Sequential edits to a nanobody against the flagellar protein FliT

The target is FliT from Saccharospirillum, and the sequence used here may be one domain of it: MAGEAKSEDALVGQARQLIEQGLALQSAPDHSKLLVWDDAVNHLVADINQALASEGFHSRSLQRHLEWLIDLYQNSIAVIAEVRDDQAAKAADLHQQRWEITG
The binder is a nanobody of 126 residues, which starts as: QVQLVESGGGLVQAGGSLRLSCAASGNISNIRRVGWYRQTPGSQRELVATIQYFPDGYAGNTNYVDSVKGRFTISGDNAKNTVYLQMSSLKPEDTAVYYCNLDGIDLEDWEFYDYWGQGTQVTVSS

FliT proteins are best known as chaperones of flagellar export. The site lies on helices of the target and is formed by R16, I19, E20, L23 and Q26 together with R64, H65, E67, W68, D71, L72 and N75. It is a mixed surface, in which the greasy side chains of I19, L23, W68 and L72 sit among acids (E20, E67, D71) and bases (R16, R64). Binder residues are numbered sequentially along the chain shown.

In the starting model, CDR1 of the binder places R32 and R33 in salt bridges with the target's D71, and R32 also lies against W68. In CDR2, Q52 hydrogen-bonds to N75 and F54 rests on Q26 and N75, while the framework residue N61 also hydrogen-bonds to N75. CDR3 supplies I105 against W68, W110 over R16, I19, E20 and H65, and F112 against R64, H65 and W68. Structures and outcomes alike are computed, and nothing here has been measured in an assay. Each round below edits the running best, which is at first the starting design.

The first round pairs F54L in CDR2 with G104D in CDR3. Swapping in F54L and G104D will, by prediction, leave the binder about as good a binder of the target. F54 lies on Q26 and N75, and L54 keeps only N75. G104 lightly touches W68, and D104 has no steady contact. Q52 gains a hydrogen bond to D71 as N61 loses its bond to N75. Leucine is still greasy, which may be why so little changes. Neither edit is carried forward.

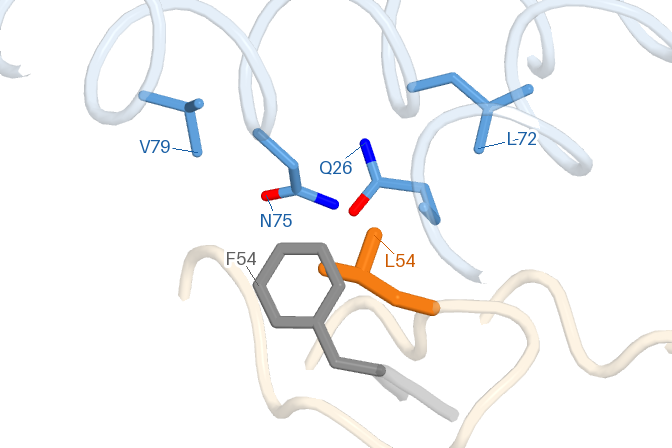
Close-up of F54L, with the old side chain gray, the new one orange and the target's Q26, L72, N75 and V79 blue. In every panel, a dashed line is a polar contact in that particular model; the text counts only contacts that most of the models share.

The second round combines F54D with I105D, in CDR2 and CDR3. Together, F54D and I105D seem to diminish predicted affinity, and the running best stays as it is. Before the edits, F54 covers Q26 and N75, and I105 covers W68. The variant has no reliably modelled placement, so its new contacts cannot be read. A plausible reason is that both edits replace greasy surface with charge, though the round cannot divide the loss between them.

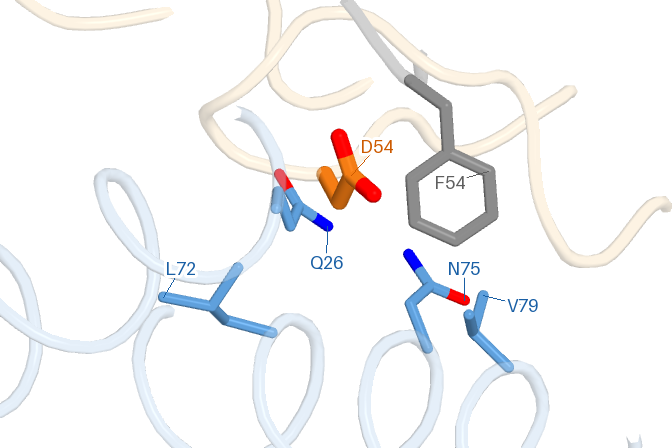
Close-up of F54D laid onto the earlier design's pose, with the target's Q26, L72, N75 and V79.

The third round makes one edit, F54S. With F54S in place, the binder is predicted to underperform the running best, so F54 is retained. The phenylalanine's contacts with Q26 and N75 have no dependable counterpart in the variant, whose pose is uncertain. Serine is small and polar, and probably offers too little surface to replace the ring.

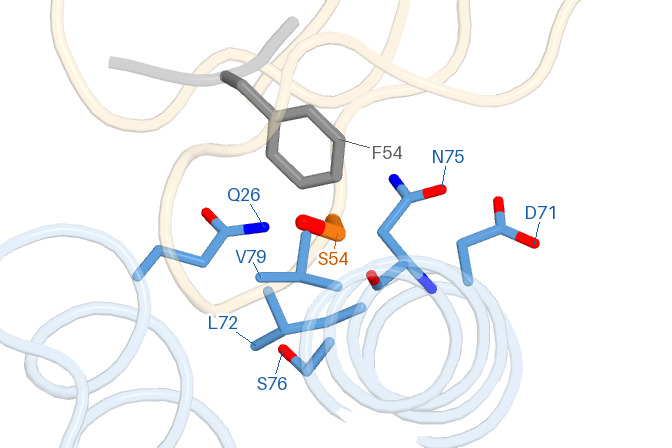
Close-up of F54S laid onto the earlier design's pose, with the target's Q26, D71, L72, N75, S76 and V79.

The fourth round joins R32F in CDR1 to G104M in CDR3. Swapping in R32F and G104M will leave the binder a weaker binder of the target, according to the model, and both are dropped. R32 begins with a salt bridge to D71 and a contact with W68, while G104 only grazes W68. The variant's interface is not confidently placed. Phenylalanine cannot pair with the acid at D71, which may explain part of the loss, but the effect of G104M is not isolated.

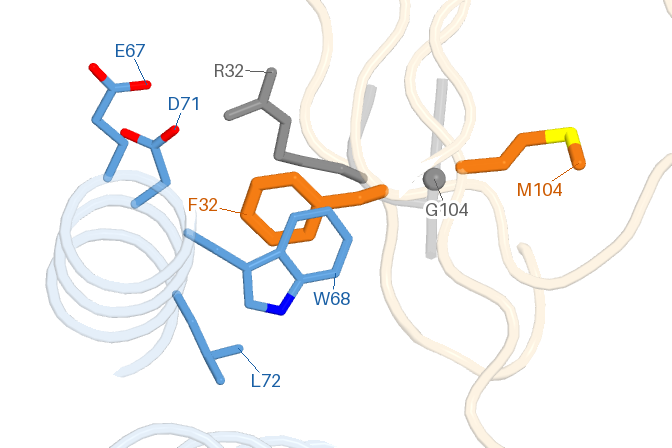
Close-up of R32F and G104M, with the target's E67, W68, D71 and L72.

The fifth round returns to CDR2 with F54I. F54I seems to diminish predicted affinity, and F54 stays. Again the old contacts are with Q26 and N75, and again the variant lacks a trustworthy pose. Isoleucine is greasy, so polarity is not the problem; its smaller, differently branched shape may fill the space less well. Leucine, tried alongside G104D, holds level, so loss of the aromatic ring is not a complete explanation.

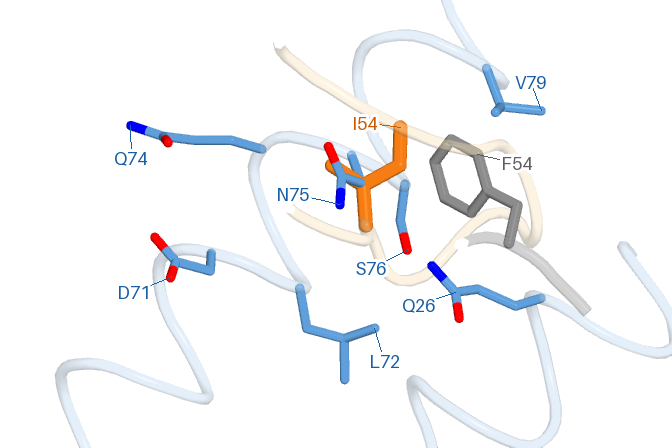
Close-up of F54I laid onto the earlier design's pose, with the target's Q26, D71, L72, Q74, N75, S76 and V79.

The sixth round edits the neighboring CDR2 residue, P55A. With P55A in place, the binder is predicted to outperform the running best, and A55 is carried forward. P55 makes only slight contact with Q26 and S27, and A55 makes equally slight contact with L23 and S27. These contacts do not account for the gain. Alanine leaves the backbone freer than proline does, so an easier loop shape is one possible reason.

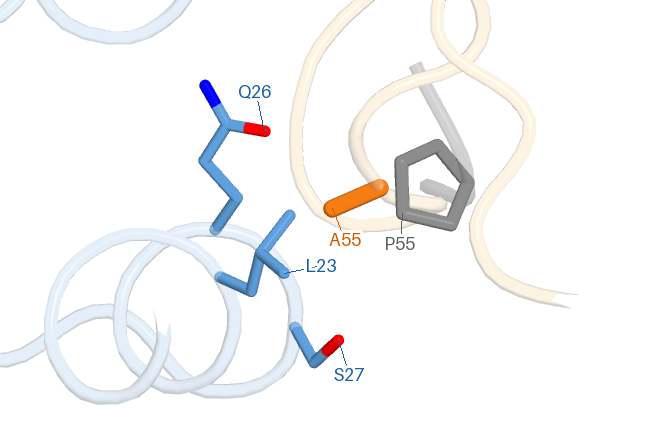
Close-up of P55A, with the target's L23, Q26 and S27.

The seventh round makes I105L in CDR3. Swapping in I105L will leave the binder a stronger binder of the target, on the model's account, and L105 joins A55 in the running best. Both side chains lie against W68, so the listed contacts do not explain the improvement. The two are equally greasy in broad terms and differ in where they branch, which may let leucine fit the tryptophan better.

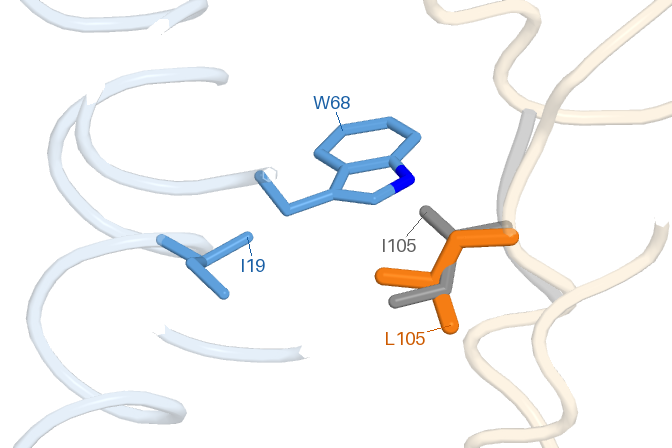
Close-up of I105L, with the target's I19 and W68.

The eighth round changes two adjacent CDR1 residues, I31F and R32K. Together, I31F and R32K seem to enhance predicted affinity, and both are carried forward. I31 merely grazes W68, whereas F31 reaches I19, L23 and W68. R32 gives up its salt bridge with D71, and K32 keeps only a light touch on W68. N61 gains a hydrogen bond to N75, but F54 and L105 lose contact with W68, and W110 with H65. The larger greasy surface of F31 is the likeliest source of the gain, though the pair is not separated.

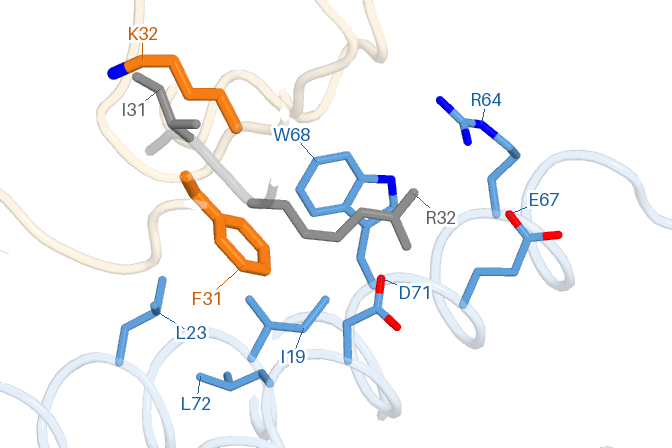
Close-up of I31F and R32K, with the target's I19, L23, R64, E67, W68, D71 and L72.

The ninth round pairs Q52P in CDR2 with D106N in CDR3. With Q52P and D106N in place, the binder is expected to underperform the running best, and neither is kept. Q52 now hydrogen-bonds to D71 and lies against it; P52 has no steady contact. Residue 106 has none before or after. N61 loses its bond to N75, while L105 regains W68. Proline has no polar side-chain group to offer D71, which probably contributes to the loss.

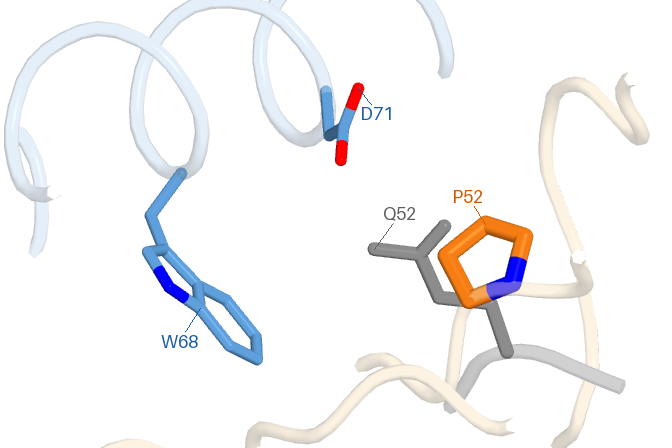
Close-up of Q52P, with the target's W68 and D71.

The tenth round edits CDR3 twice, with G104D and F112N. Swapping in G104D and F112N will leave the binder a much weaker binder of the target, the model predicts, and both are rejected. F112 spans R64, H65 and W68, while G104 makes slight contact with W68. No reliable placement is available for either new side chain. Asparagine is smaller and polar, so lost aromatic surface at 112 is a reasonable suspicion, but the round does not isolate it.

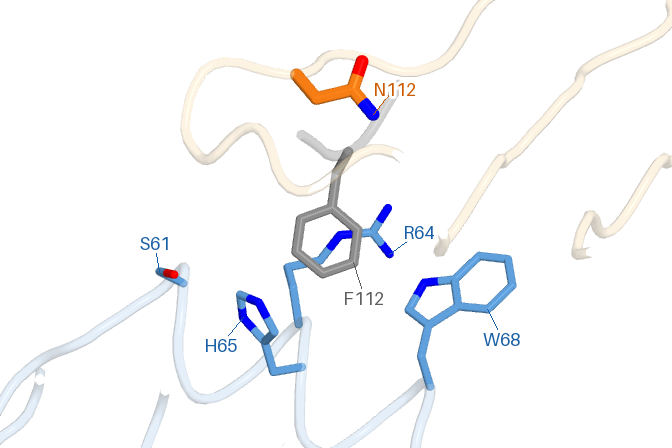
Close-up of F112N laid onto the earlier design's pose, with the target's S61, R64, H65 and W68.

The eleventh round combines Y58F in CDR2 with G104Y in CDR3. Together, Y58F and G104Y seem to enhance predicted affinity, and both enter the running best. The gain comes despite a lost contact: Y58 hydrogen-bonds to N75, and F58 has no steady contact with the target. Y104 touches W68 as lightly as G104 did, while L105 packs against W68 again. That recovered greasy contact may help, but the contacts do not settle which edit matters.

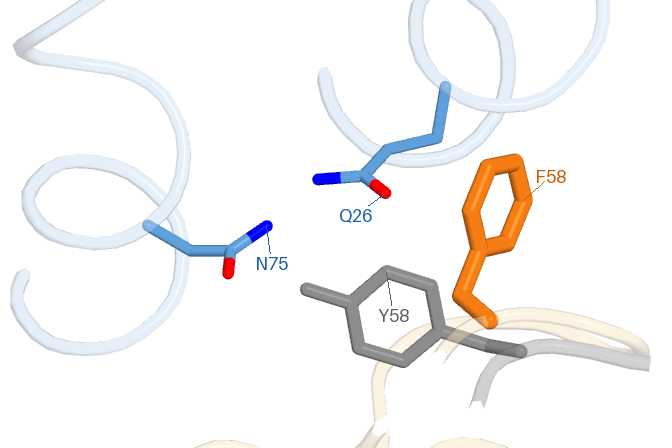
Close-up of Y58F, with the target's Q26 and N75.

The twelfth round makes W110F in CDR3. With W110F in place, the binder is predicted to underperform the running best, and W110 remains. The tryptophan lies on R16, I19 and E20. F110 keeps R16 and E20 and adds a hydrogen bond from its backbone to R16, but it loses I19, which L105 now contacts instead. The smaller ring probably covers this part of the target less fully.

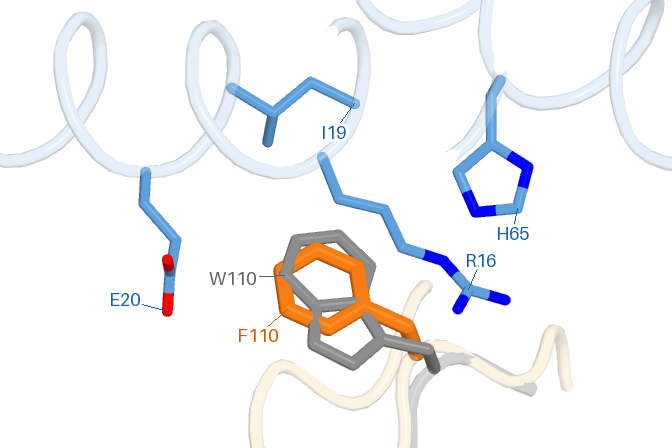
Close-up of W110F, with the target's R16, I19, E20 and H65.

The thirteenth round joins F54L to W110Y. Swapping in F54L and W110Y will leave the binder a far weaker binder of the target, by the model's estimate, and both are set aside. F54 now packs on D71, L72 and N75, whereas L54 packs on Q26 and N75. Y110 loses I19, though it hydrogen-bonds to E20 and, through its backbone, to R16; L105 picks up I19. These new polar contacts evidently do not compensate in the model. Reduced aromatic surface may be the cause, with the share of each edit unknown.

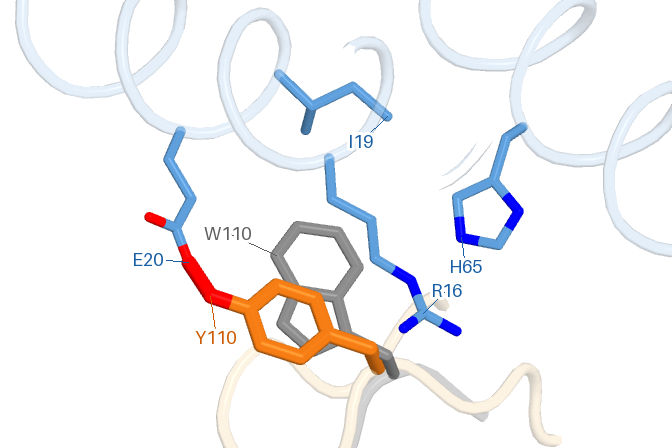
Close-up of W110Y, with the target's R16, I19, E20 and H65.

The fourteenth round places Q52P with G57K, both in CDR2. Together, Q52P and G57K seem to diminish predicted affinity severely, and the running best is unchanged. Q52 packs on D71, while P52 packs on N75; residue 57 has no steady contact in either form. The whole pose shifts. K32 gains a salt bridge with D71 and contact with W68, and W110 gains H65, but F31 loses I19, L23 and W68. Losing that greasy contact is a likely reason for the drop, whichever edit causes the shift.

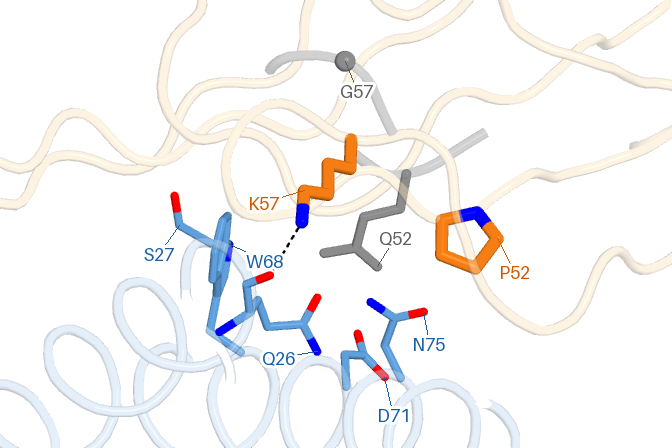
Close-up of Q52P and G57K, with the target's Q26, S27, W68, D71 and N75.

The fifteenth round makes L107V in CDR3. With L107V in place, the binder is predicted to match the running best approximately, and L107 is kept. L107 packs on L23, while V107 only skims I19, E20 and L23. The salt bridge between the binder's D103 and the target's R64 also disappears. Valine is smaller but still greasy, which may be enough at this position.

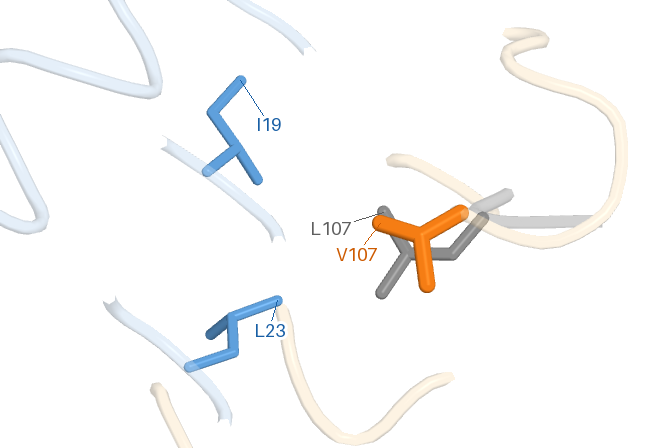
Close-up of L107V, with the target's I19 and L23.

The sixteenth round makes D103N, also in CDR3. Swapping in D103N will leave the binder about as good a binder of the target in the model, and D103 stays. The aspartate's salt bridge with R64 gives way to contact between N103 and W68, and R33 loses its salt bridge with E67. Asparagine carries no charge to pair with R64, but its new contact with W68 may offset part of that loss.

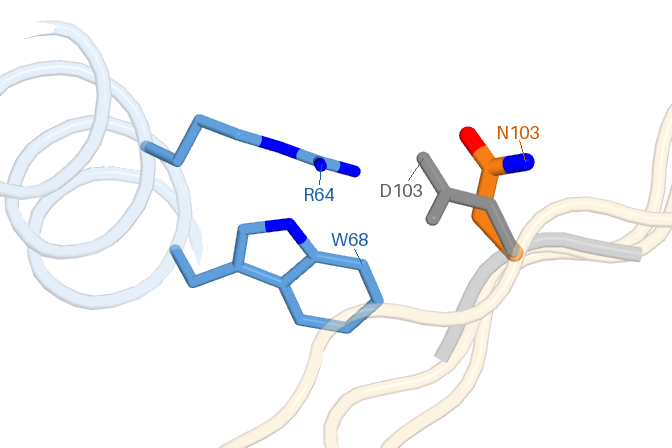
Close-up of D103N, with the target's R64 and W68.

The seventeenth round edits CDR1 with F31I and K32R. Together, F31I and K32R seem to diminish predicted affinity, and neither is adopted. F31 contacts I19, L23 and W68; I31 keeps L23 and W68 but loses I19. Residue 32 lightly touches W68 as either lysine or arginine. F54 gains L23 and W110 gains H65, without rescuing the prediction. The smaller side chain at 31 is the likelier cause, though the edits are not separated.

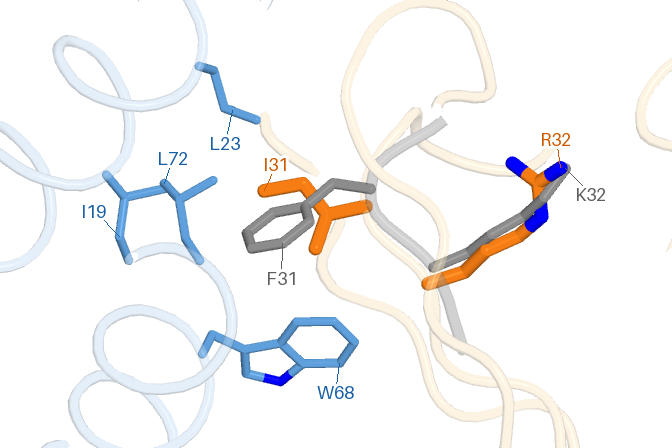
Close-up of F31I and K32R, with the target's I19, L23, W68 and L72.

The overall best is therefore the running best from the eleventh round, which carries I31F, R32K, P55A, Y58F, G104Y and I105L. It is predicted to bind far better than the starting design, with moderate confidence in its interface: QVQLVESGGGLVQAGGSLRLSCAASGNISNFKRVGWYRQTPGSQRELVATIQYFADGFAGNTNYVDSVKGRFTISGDNAKNTVYLQMSSLKPEDTAVYYCNLDYLDLEDWEFYDYWGQGTQVTVSS

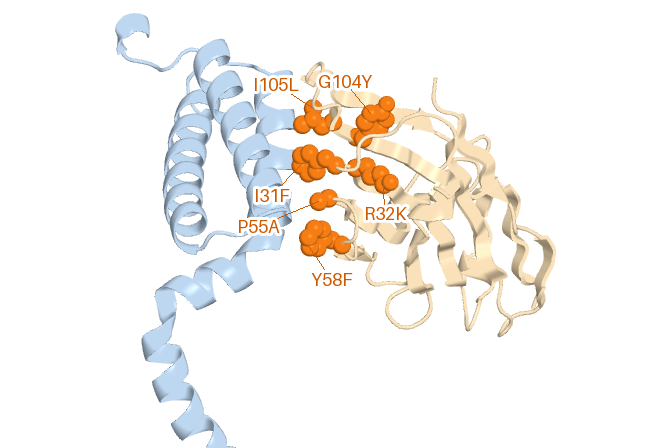
The whole final complex, with the target pale blue, the binder pale orange and the side chains that differ from the start shown as orange spheres.

The predictions favor a binder that lays broad, greasy side chains over I19, L23 and W68 and borders them with polar and charged groups. Position 110 favors tryptophan, since phenylalanine alone is weaker and tyrosine fares badly alongside F54L. Position 31 appears to want phenylalanine, and 112 probably does too, although every test of either came with a second edit. At 54, phenylalanine is the safest choice: serine and isoleucine are each weaker alone, aspartate fails in company, and leucine gives mixed results in pairs. Leucine is favored over isoleucine at 105, while 107 tolerates leucine or valine.

Among the polar positions, glutamine at 52 suits D71, and proline there loses in both of its pairings. R33 faces the acids E67 and D71 and was never varied, so its importance is only inferred. The salt bridge from D103 to R64 seems dispensable, since asparagine does about as well. Alanine is favored over proline at 55, for reasons the contacts leave open, and the benefit of F58 and Y104 is known only for the pair. What the predictions advise against is shrinking the large aromatics or placing small polar or acidic side chains where the binder meets the greasy part of the site.